Side-chain swaps in a minibinder against a hydrogenase maturation protease

The starting design was a 67-residue minibinder that lay against a hydrogenase maturation protease from Thermoplasmata, using its second and third helices and the loop between them. All structures and binding effects described here came from a predictive model, not from bench experiments.

Target: MSKIIVGVGNPLLGNDGIGIIIADMLRDMFKDIYYDIKIESSMAGGIEICEMIAGFDFAIIIDAYMGENEGNVRELSIDEYEGRVSHDVNFASAYNTLKNYIKMPELRIIGIEISDVDFGEISEEVKKAIPVVLNKIEEIMREKNACRES

Starting binder: MSKLEKLFERVAEYEGVESFEGKIVAVFARLYKRQTEQGENIGMTEEKVIEFVEDFLEEVEEEEAKQ

The two are predicted to dock like this:
């Protein structure tokens, strides 16, 4: 029943800040709707993120990944995530190690494809991803809350 | 101090290693405190803590033997 959403990135590096921007938006959107969800923003590496989500039943990670189709939104497997983000290479290893010993959440990873990281504002293509990500997260939340009353 | 607490303290004292394993040990120690001191449901059973300590103490001892 306990849920956490973690927006990951660096807000000083343009498009790489998109996960944190979305987490901030979700925090405002959900504050009067969901009371059993924690929404965090993090610039930390994968091990620290695993520590943050430990003990929760369900976690969503929102992060950018490098590619050619800027603004594309994909749900990633943990292995895809490990191989595609440069600043988070330890996440899958830490998650898989810790789950052998402690409660680790069921995991959904939402990736936003970006083509560069540079000082400045997020691009128009990445801005267009925002409503797509928000809709996907609301669909996930309806699935986890409305379909389960036990 | 129980055997479990002694083993856990030995793992927590491993903080001098900057490897992936050393960082996982540090995380496990902090999570143990969240469970025992703050009442969070981290899922640390006695069996799993002992298993973790044995797995990672063997790693530390092997590394020290290489020095």

On the binder's second helix, Phe20, Ile24 and Phe28 covered a largely nonpolar target surface including Ile47, Ala94, Leu98, Tyr101 and Ile102, while Val27, Arg30, Leu31 and Arg34 gathered around target Glu51. The binder's loop ran beside target Ile102 and Lys103, and its third helix leaned on target Tyr101. Each variant was built on the best design so far, called the baseline, and compared with it.

The first variant changed phenylalanine 20 to tyrosine, valine 27 to serine and isoleucine 42 to glutamate. Phe20 had rested on target Ile47, Asn90, Ser93 and Ala94, Val27 on target Glu51, and Ile42 on target Ile102. The model judged it far less likely to bind and could not place it reliably. Making three nonpolar contacts more polar together was probably too costly.

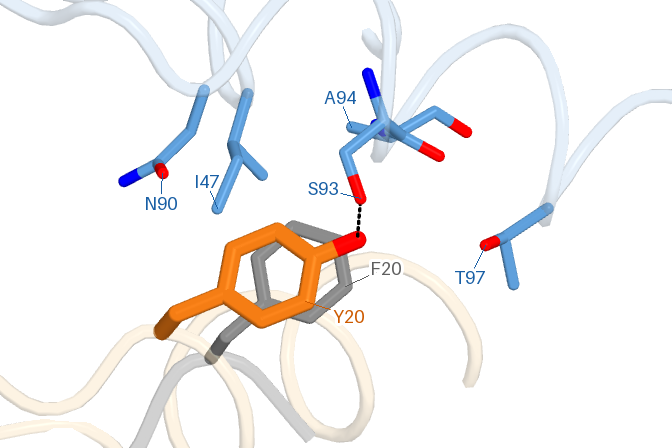
Phenylalanine 20 to tyrosine near target Ile47, Ser93 and Ala94, with the old side chain gray, the new one orange and target residues blue. Here and below, any dashes link polar atoms that lie close in one sampled model; the text counts only contacts that most of the models share.

Next came valine 27 to histidine and threonine 45 to asparagine. Val27 had touched target Glu51, while Thr45 had no consistent partner. By the model, this variant was more likely to bind, and it became the baseline. His27 reached target Ile47 and hydrogen-bonded to Glu51, and the Asn45 backbone paired with that of target Tyr101. Either bond may have helped, as may the repacking that shifted binder Phe20 onto target Thr97.

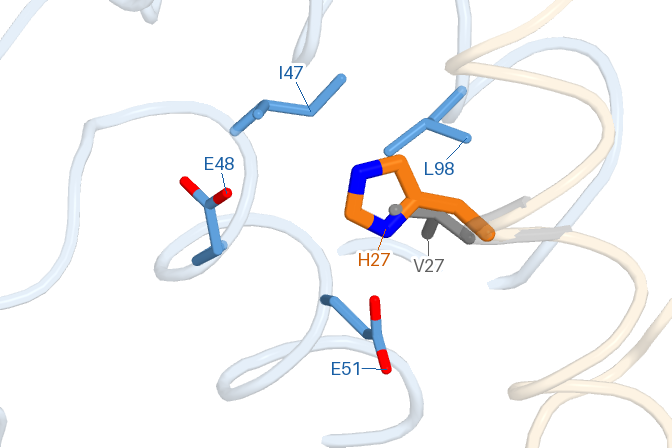
Valine 27 to histidine near target Ile47, Glu51 and Leu98.

With both swaps kept, arginine 34 was changed to glycine and asparagine 41 to lysine. Arg34 had hydrogen-bonded to the target backbone at Glu51 and Ala54, whereas Asn41 had only grazed target Gly55 and Lys103. Predicted binding became far less likely. Neither new residue held a contact. The lost arginine bonds were a plausible cause, and glycine may also have loosened the helix.

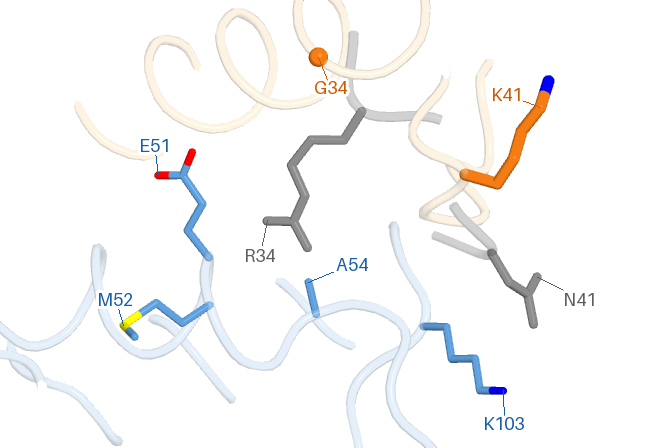
Arginine 34 to glycine and asparagine 41 to lysine near target Glu51, Ala54 and Lys103.

Another variant paired lysine 23 to arginine with arginine 34 to tyrosine. Lys23 had skimmed the target loop from His87 to Val89, and Arg34 had held the target backbone. The model rated binding far less likely. Arg23 reached target Ile47, but Tyr34 found no steady partner, suggesting that a phenol could not replace arginine's hydrogen-bond donors.

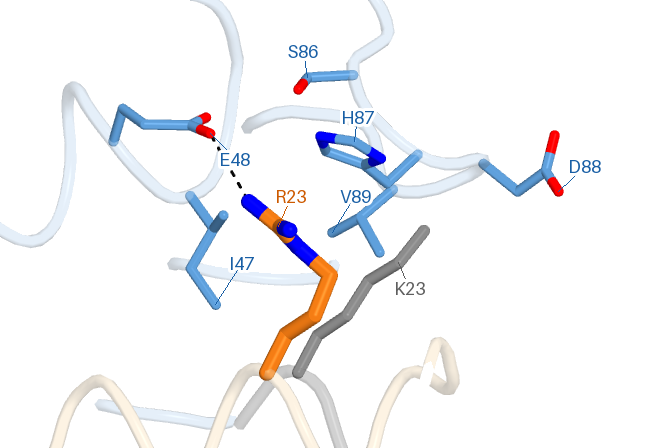
Lysine 23 to arginine near target Ile47, Glu48 and His87.

Phenylalanine 20 to leucine was combined with phenylalanine 28 to aspartate. The first ring had lain on target Val89 and Thr97, the second on target Leu98 and Tyr101. This variant was far less likely to bind, by the model. No dependable arrangement emerged, but burying a carboxylate beside target Leu98 would be expected to be costly.

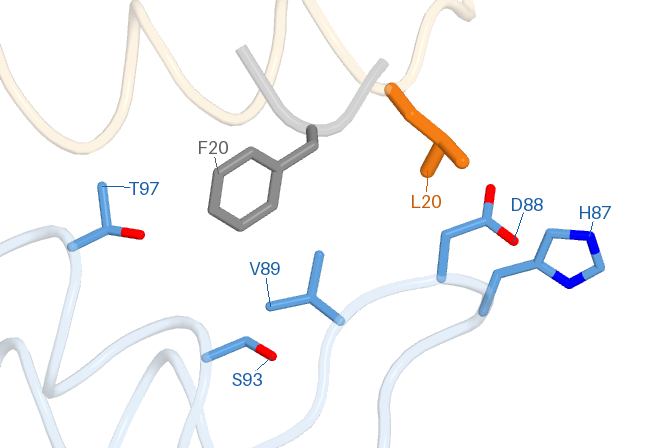
Phenylalanine 20 to leucine, overlaid on the baseline's pose, near target Val89 and Thr97.

The next swaps were lysine 23 to histidine, leucine 31 to asparagine and lysine 48 to arginine. Lys23 had brushed the target's His87 loop, Leu31 had pressed on target Glu51 and Ala54, and Lys48 on target Tyr101. The computed likelihood of binding fell sharply. His23 and Arg48 bonded to the target backbone at His87 and Asn100, respectively, but Asn31 made only faint contact. The added bonds apparently could not repay the loss of leucine's packing.

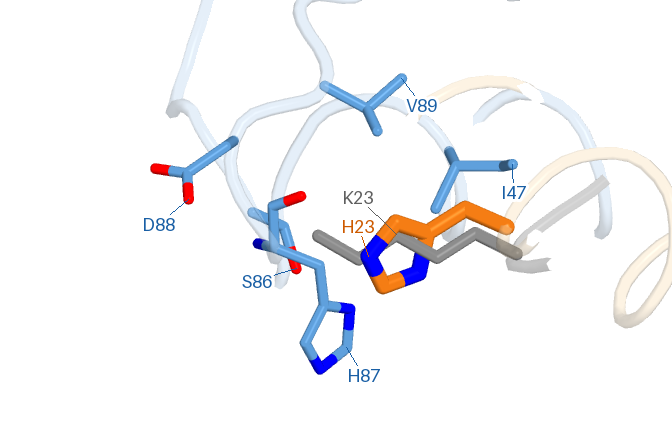
Lysine 23 to histidine near target His87 and Val89.

Lysine 23 to glutamate was then tried with phenylalanine 52 to tyrosine. Lys23 had sat loosely by the same target loop, and Phe52 against target Tyr101. The model found this variant about as likely to bind as the baseline, which was retained. Glu23 touched target Val89, and Tyr52 stayed on target Tyr101. A peripheral charge reversal and an added hydroxyl seemed tolerable, at least together.

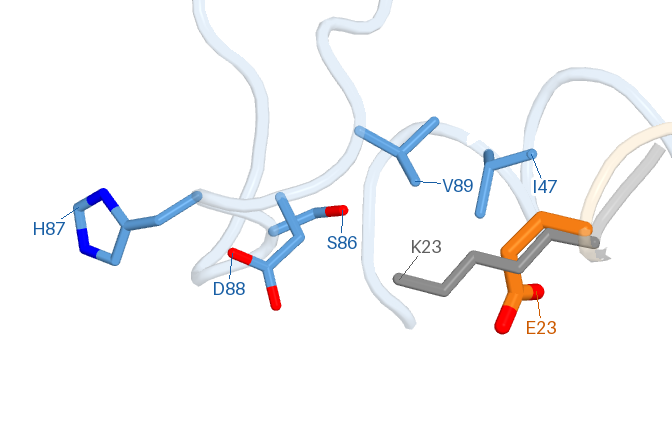
Lysine 23 to glutamate near target His87, Asp88 and Val89.

Phenylalanine 28 to glutamate came with glycine 43 to alanine. Phe28 had covered target Leu98 and Tyr101, while Gly43 had lightly met target Tyr101 through Lys103. Binding was predicted to be far less likely. Glu28 scarcely reached its nonpolar neighbors, and the backbone bond to target Lys103 moved from binder Ile42 to Ala43. Both the missing ring and the shifted loop could have contributed.

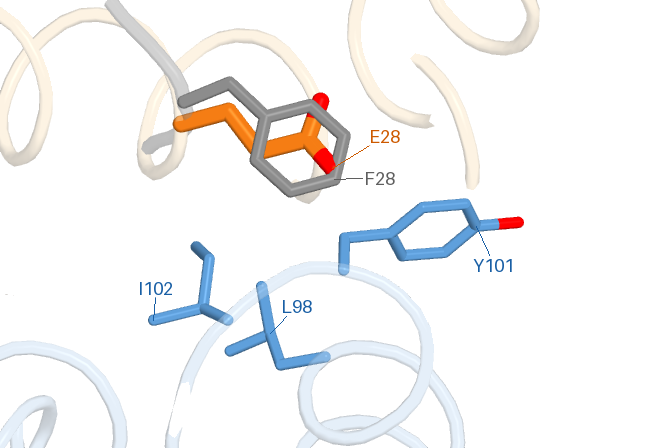
Phenylalanine 28 to glutamate near target Leu98, Tyr101 and Ile102.

The following variant carried phenylalanine 20 to aspartate and glycine 43 to phenylalanine. Phe20 had contacted target Val89 and Thr97, and Gly43 had hovered near target Ile102. It came out far less likely to bind in the model. Asp20 only grazed the like-charged target Asp88. Phe43 reached target Ile102, but binder Asn45 lost its backbone bond. A ring added to the loop apparently did not make up for one taken from the helix.

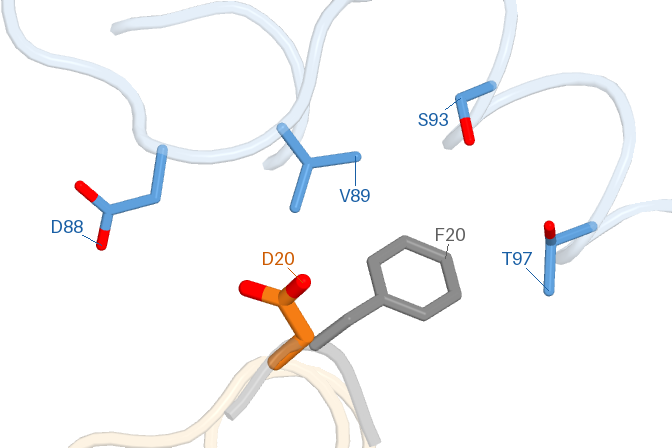
Phenylalanine 20 to aspartate near target Asp88, Val89 and Thr97.

Isoleucine 24 to valine and isoleucine 42 to alanine followed. Ile24 had touched target Ile47, Thr97 and Leu98, and Ile42 had rested on target Ile102. The modelled chance of binding dropped steeply. Val24 kept only target Ile47, while Ala42 retained the backbone bond to target Lys103 but lost the side-chain packing. That gap beside Ile102 may have mattered, though the swaps were not separated.

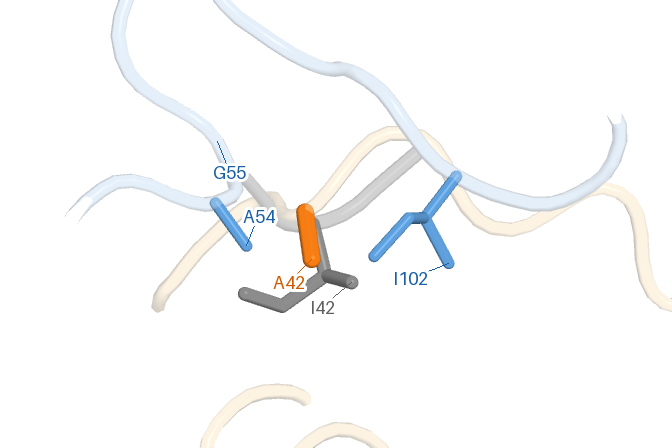
Isoleucine 42 to alanine near target Ala54, Gly55 and Ile102.

Phenylalanine 20 to asparagine, phenylalanine 28 to tryptophan and valine 49 to serine were made together. The rings had covered target Val89, Thr97, Leu98 and Tyr101, and Val49 had also touched Tyr101. By the model, binding was far less likely, and the binder's position was uncertain. Lost nonpolar surface or crowding by tryptophan could have been responsible.

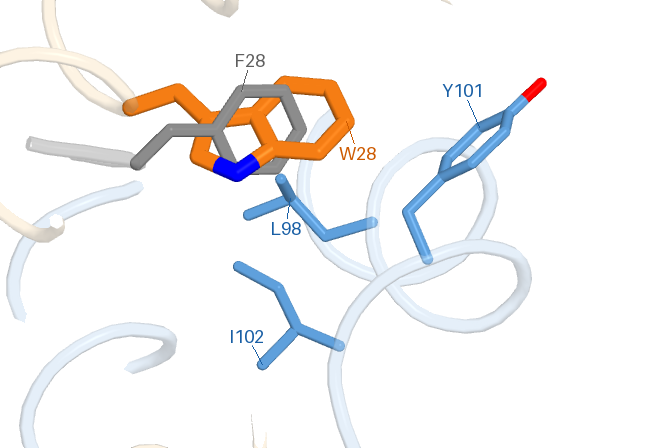
Phenylalanine 28 to tryptophan near target Leu98, Tyr101 and Ile102.

Phenylalanine 28 to glutamate returned, now with asparagine 41 to methionine. Phe28 had sat on target Leu98 and Tyr101, and Asn41 at the edge of target Gly55 and Lys103. The variant was predicted to be far less likely to bind and had no trustworthy placement. This fitted the idea that the nonpolar patch disfavored an acid at binder position 28.

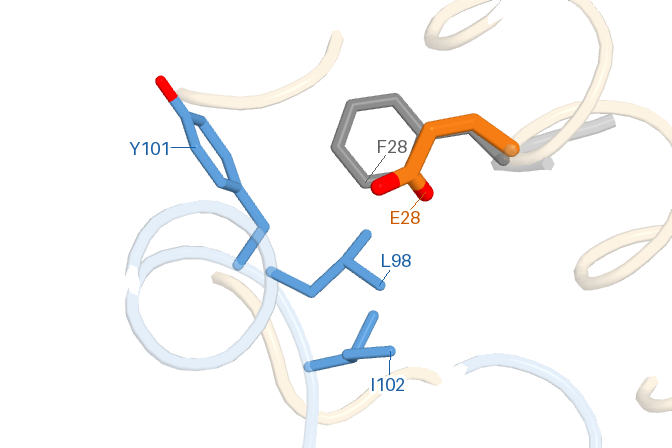
Phenylalanine 28 to glutamate, overlaid on the baseline's pose, near target Leu98, Tyr101 and Ile102.

Next were leucine 31 to valine, asparagine 41 to lysine and phenylalanine 52 to tyrosine. Leu31 had met target Glu51 and Ala54, Asn41 had been marginal, and Phe52 had met target Tyr101. The model made binding far less likely. Val31 touched target Ile102 instead, Lys41 stayed marginal and Tyr52 kept its partner. Since Tyr52 had seemed tolerable earlier, valine's shorter reach was a reasonable suspect, though Lys41 could not be excluded.

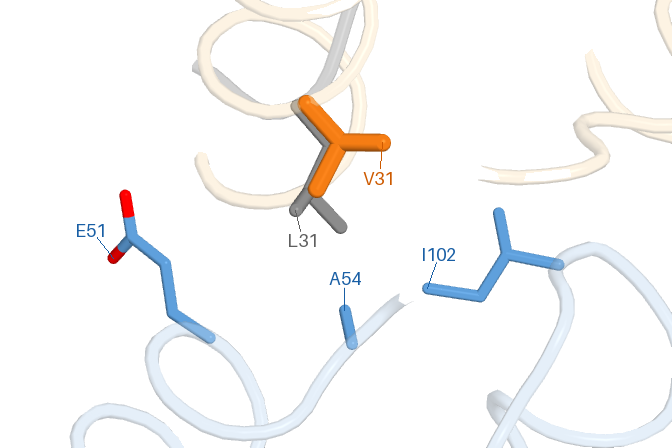
Leucine 31 to valine near target Glu51, Ala54 and Ile102.

Leucine 31 to phenylalanine was joined by glycine 43 to alanine and methionine 44 to arginine. Leu31 had fitted against target Glu51 and Ala54, and Met44 against target Ile102, which Gly43 had just brushed. Binding was computed to be far less likely. With no reliable pose, contacts could not explain this, although extra bulk or a charge beside Ile102 were possible causes.

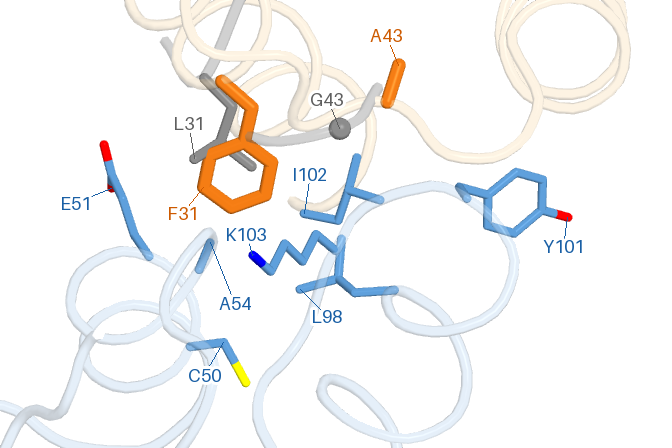
Leucine 31 to phenylalanine and glycine 43 to alanine near target Glu51, Ala54 and Ile102.

Another variant changed arginine 30 to tyrosine, methionine 44 to isoleucine and asparagine 45 to valine. Arg30 had formed a salt bridge with target Glu51, Met44 had touched target Ile102, and Asn45 had bonded to target Tyr101. It was less likely to bind, by the model. Val45 preserved the backbone bond, but Ile44 made little contact and Tyr30 merely leaned on Glu51. Looser loop packing or the loss of a polar partner for Glu51 might have explained the decline.

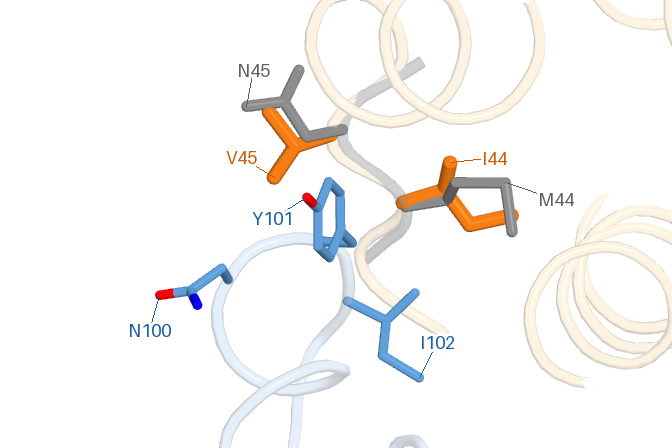
Asparagine 45 to valine and methionine 44 to isoleucine near target Asn100, Tyr101 and Ile102.

The next variant combined phenylalanine 28 to isoleucine, arginine 34 to glutamate and isoleucine 42 to lysine. The old residues had held, respectively, target Leu98 and Tyr101, the target backbone at Glu51 and Ala54, and target Ile102. The model rated it far less likely to bind. Ile28 kept its partners, but Lys42 lost the packing and Glu34 sat close to target Glu51, where repulsion probably replaced the hydrogen bonds.

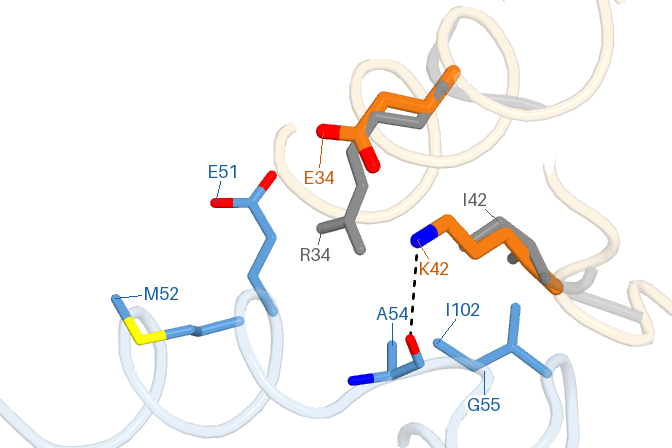
Isoleucine 42 to lysine and arginine 34 to glutamate near target Glu51, Ala54 and Ile102.

Then came isoleucine 24 to alanine, histidine 27 to alanine and arginine 30 to asparagine. Ile24 had contacted target Ile47, Thr97 and Leu98, while His27 and Arg30 had both engaged target Glu51. The model judged this variant more likely to bind, and all three swaps entered the baseline. Ala24 made little contact, Ala27 rested on Glu51, and Asn30 hydrogen-bonded to it. Binder Phe20 regained target Ile47 and Ala94, and binder Lys23 also reached Ile47. Smaller side chains may have let the helix settle better, which made Ala42 the likelier problem in the earlier Val24 variant.

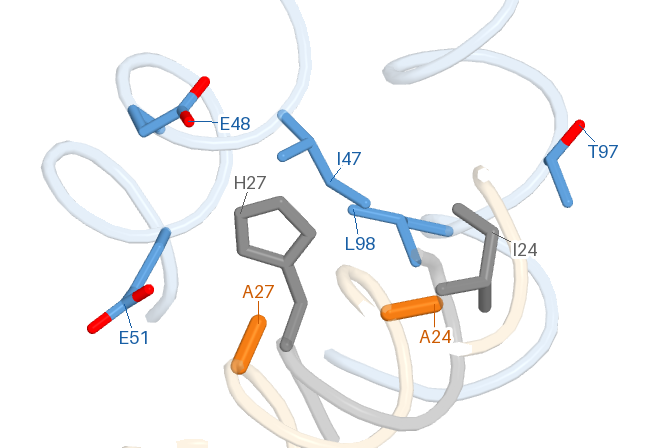
Histidine 27 to alanine and isoleucine 24 to alanine near target Ile47, Glu51 and Leu98.

Isoleucine 42 to leucine was paired with phenylalanine 52 to leucine. Ile42 had lain against target Ile102, and Phe52 against target Tyr101. Predicted binding was far less likely. Leu52 still touched Tyr101, whereas Leu42 kept the backbone bond to target Lys103 but lost Ile102. Isoleucine's shape probably mattered, although removing the aromatic ring may also have hurt.

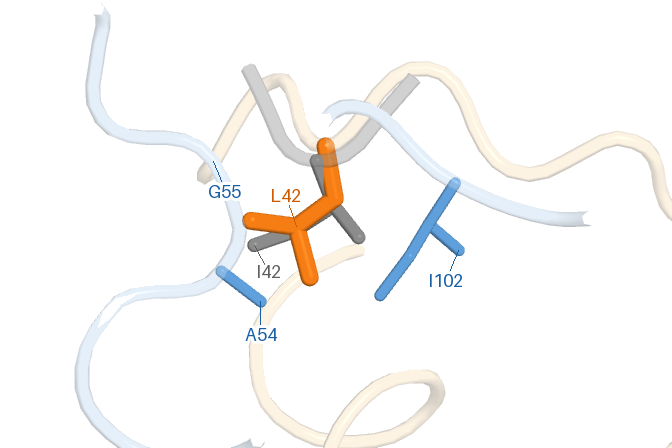
Isoleucine 42 to leucine near target Ala54, Gly55 and Ile102.

The best design overall carried isoleucine 24 to alanine, valine 27 to alanine, arginine 30 to asparagine and threonine 45 to asparagine. By the model, it was far more likely to bind than the start, and its interface was predicted with confidence.

Final binder: MSKLEKLFERVAEYEGVESFEGKAVAAFANLYKRQTEQGENIGMNEEKVIEFVEDFLEEVEEEEAKQ

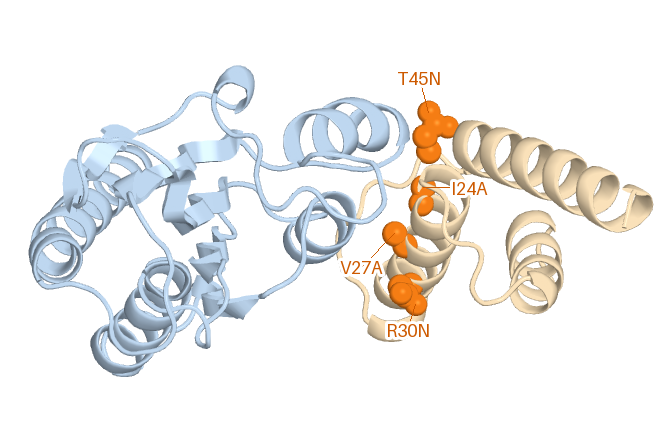
The final complex, with the target pale blue, the binder pale orange and the side chains that differ from the start as orange spheres.

The predictions favored phenylalanines at binder positions 20 and 28 over the target's nonpolar surface, Leu31 against target Glu51 and Ala54, and Arg34 bonded to the backbone there. In the binder's loop, they favored Ile42 and Met44 on target Ile102, with backbone bonds to target Tyr101 and Lys103, and on the third helix an aromatic residue at 52. Small residues at binder positions 24 and 27 did well together with a hydrogen-bond donor at 30, and position 23 seemed more permissive. Because swaps always came in groups, each preference remained an inference. The model disfavored variants that put acids at binder positions 20 or 28, removed Arg34, or replaced Leu31 or Ile42, even with similar nonpolar side chains.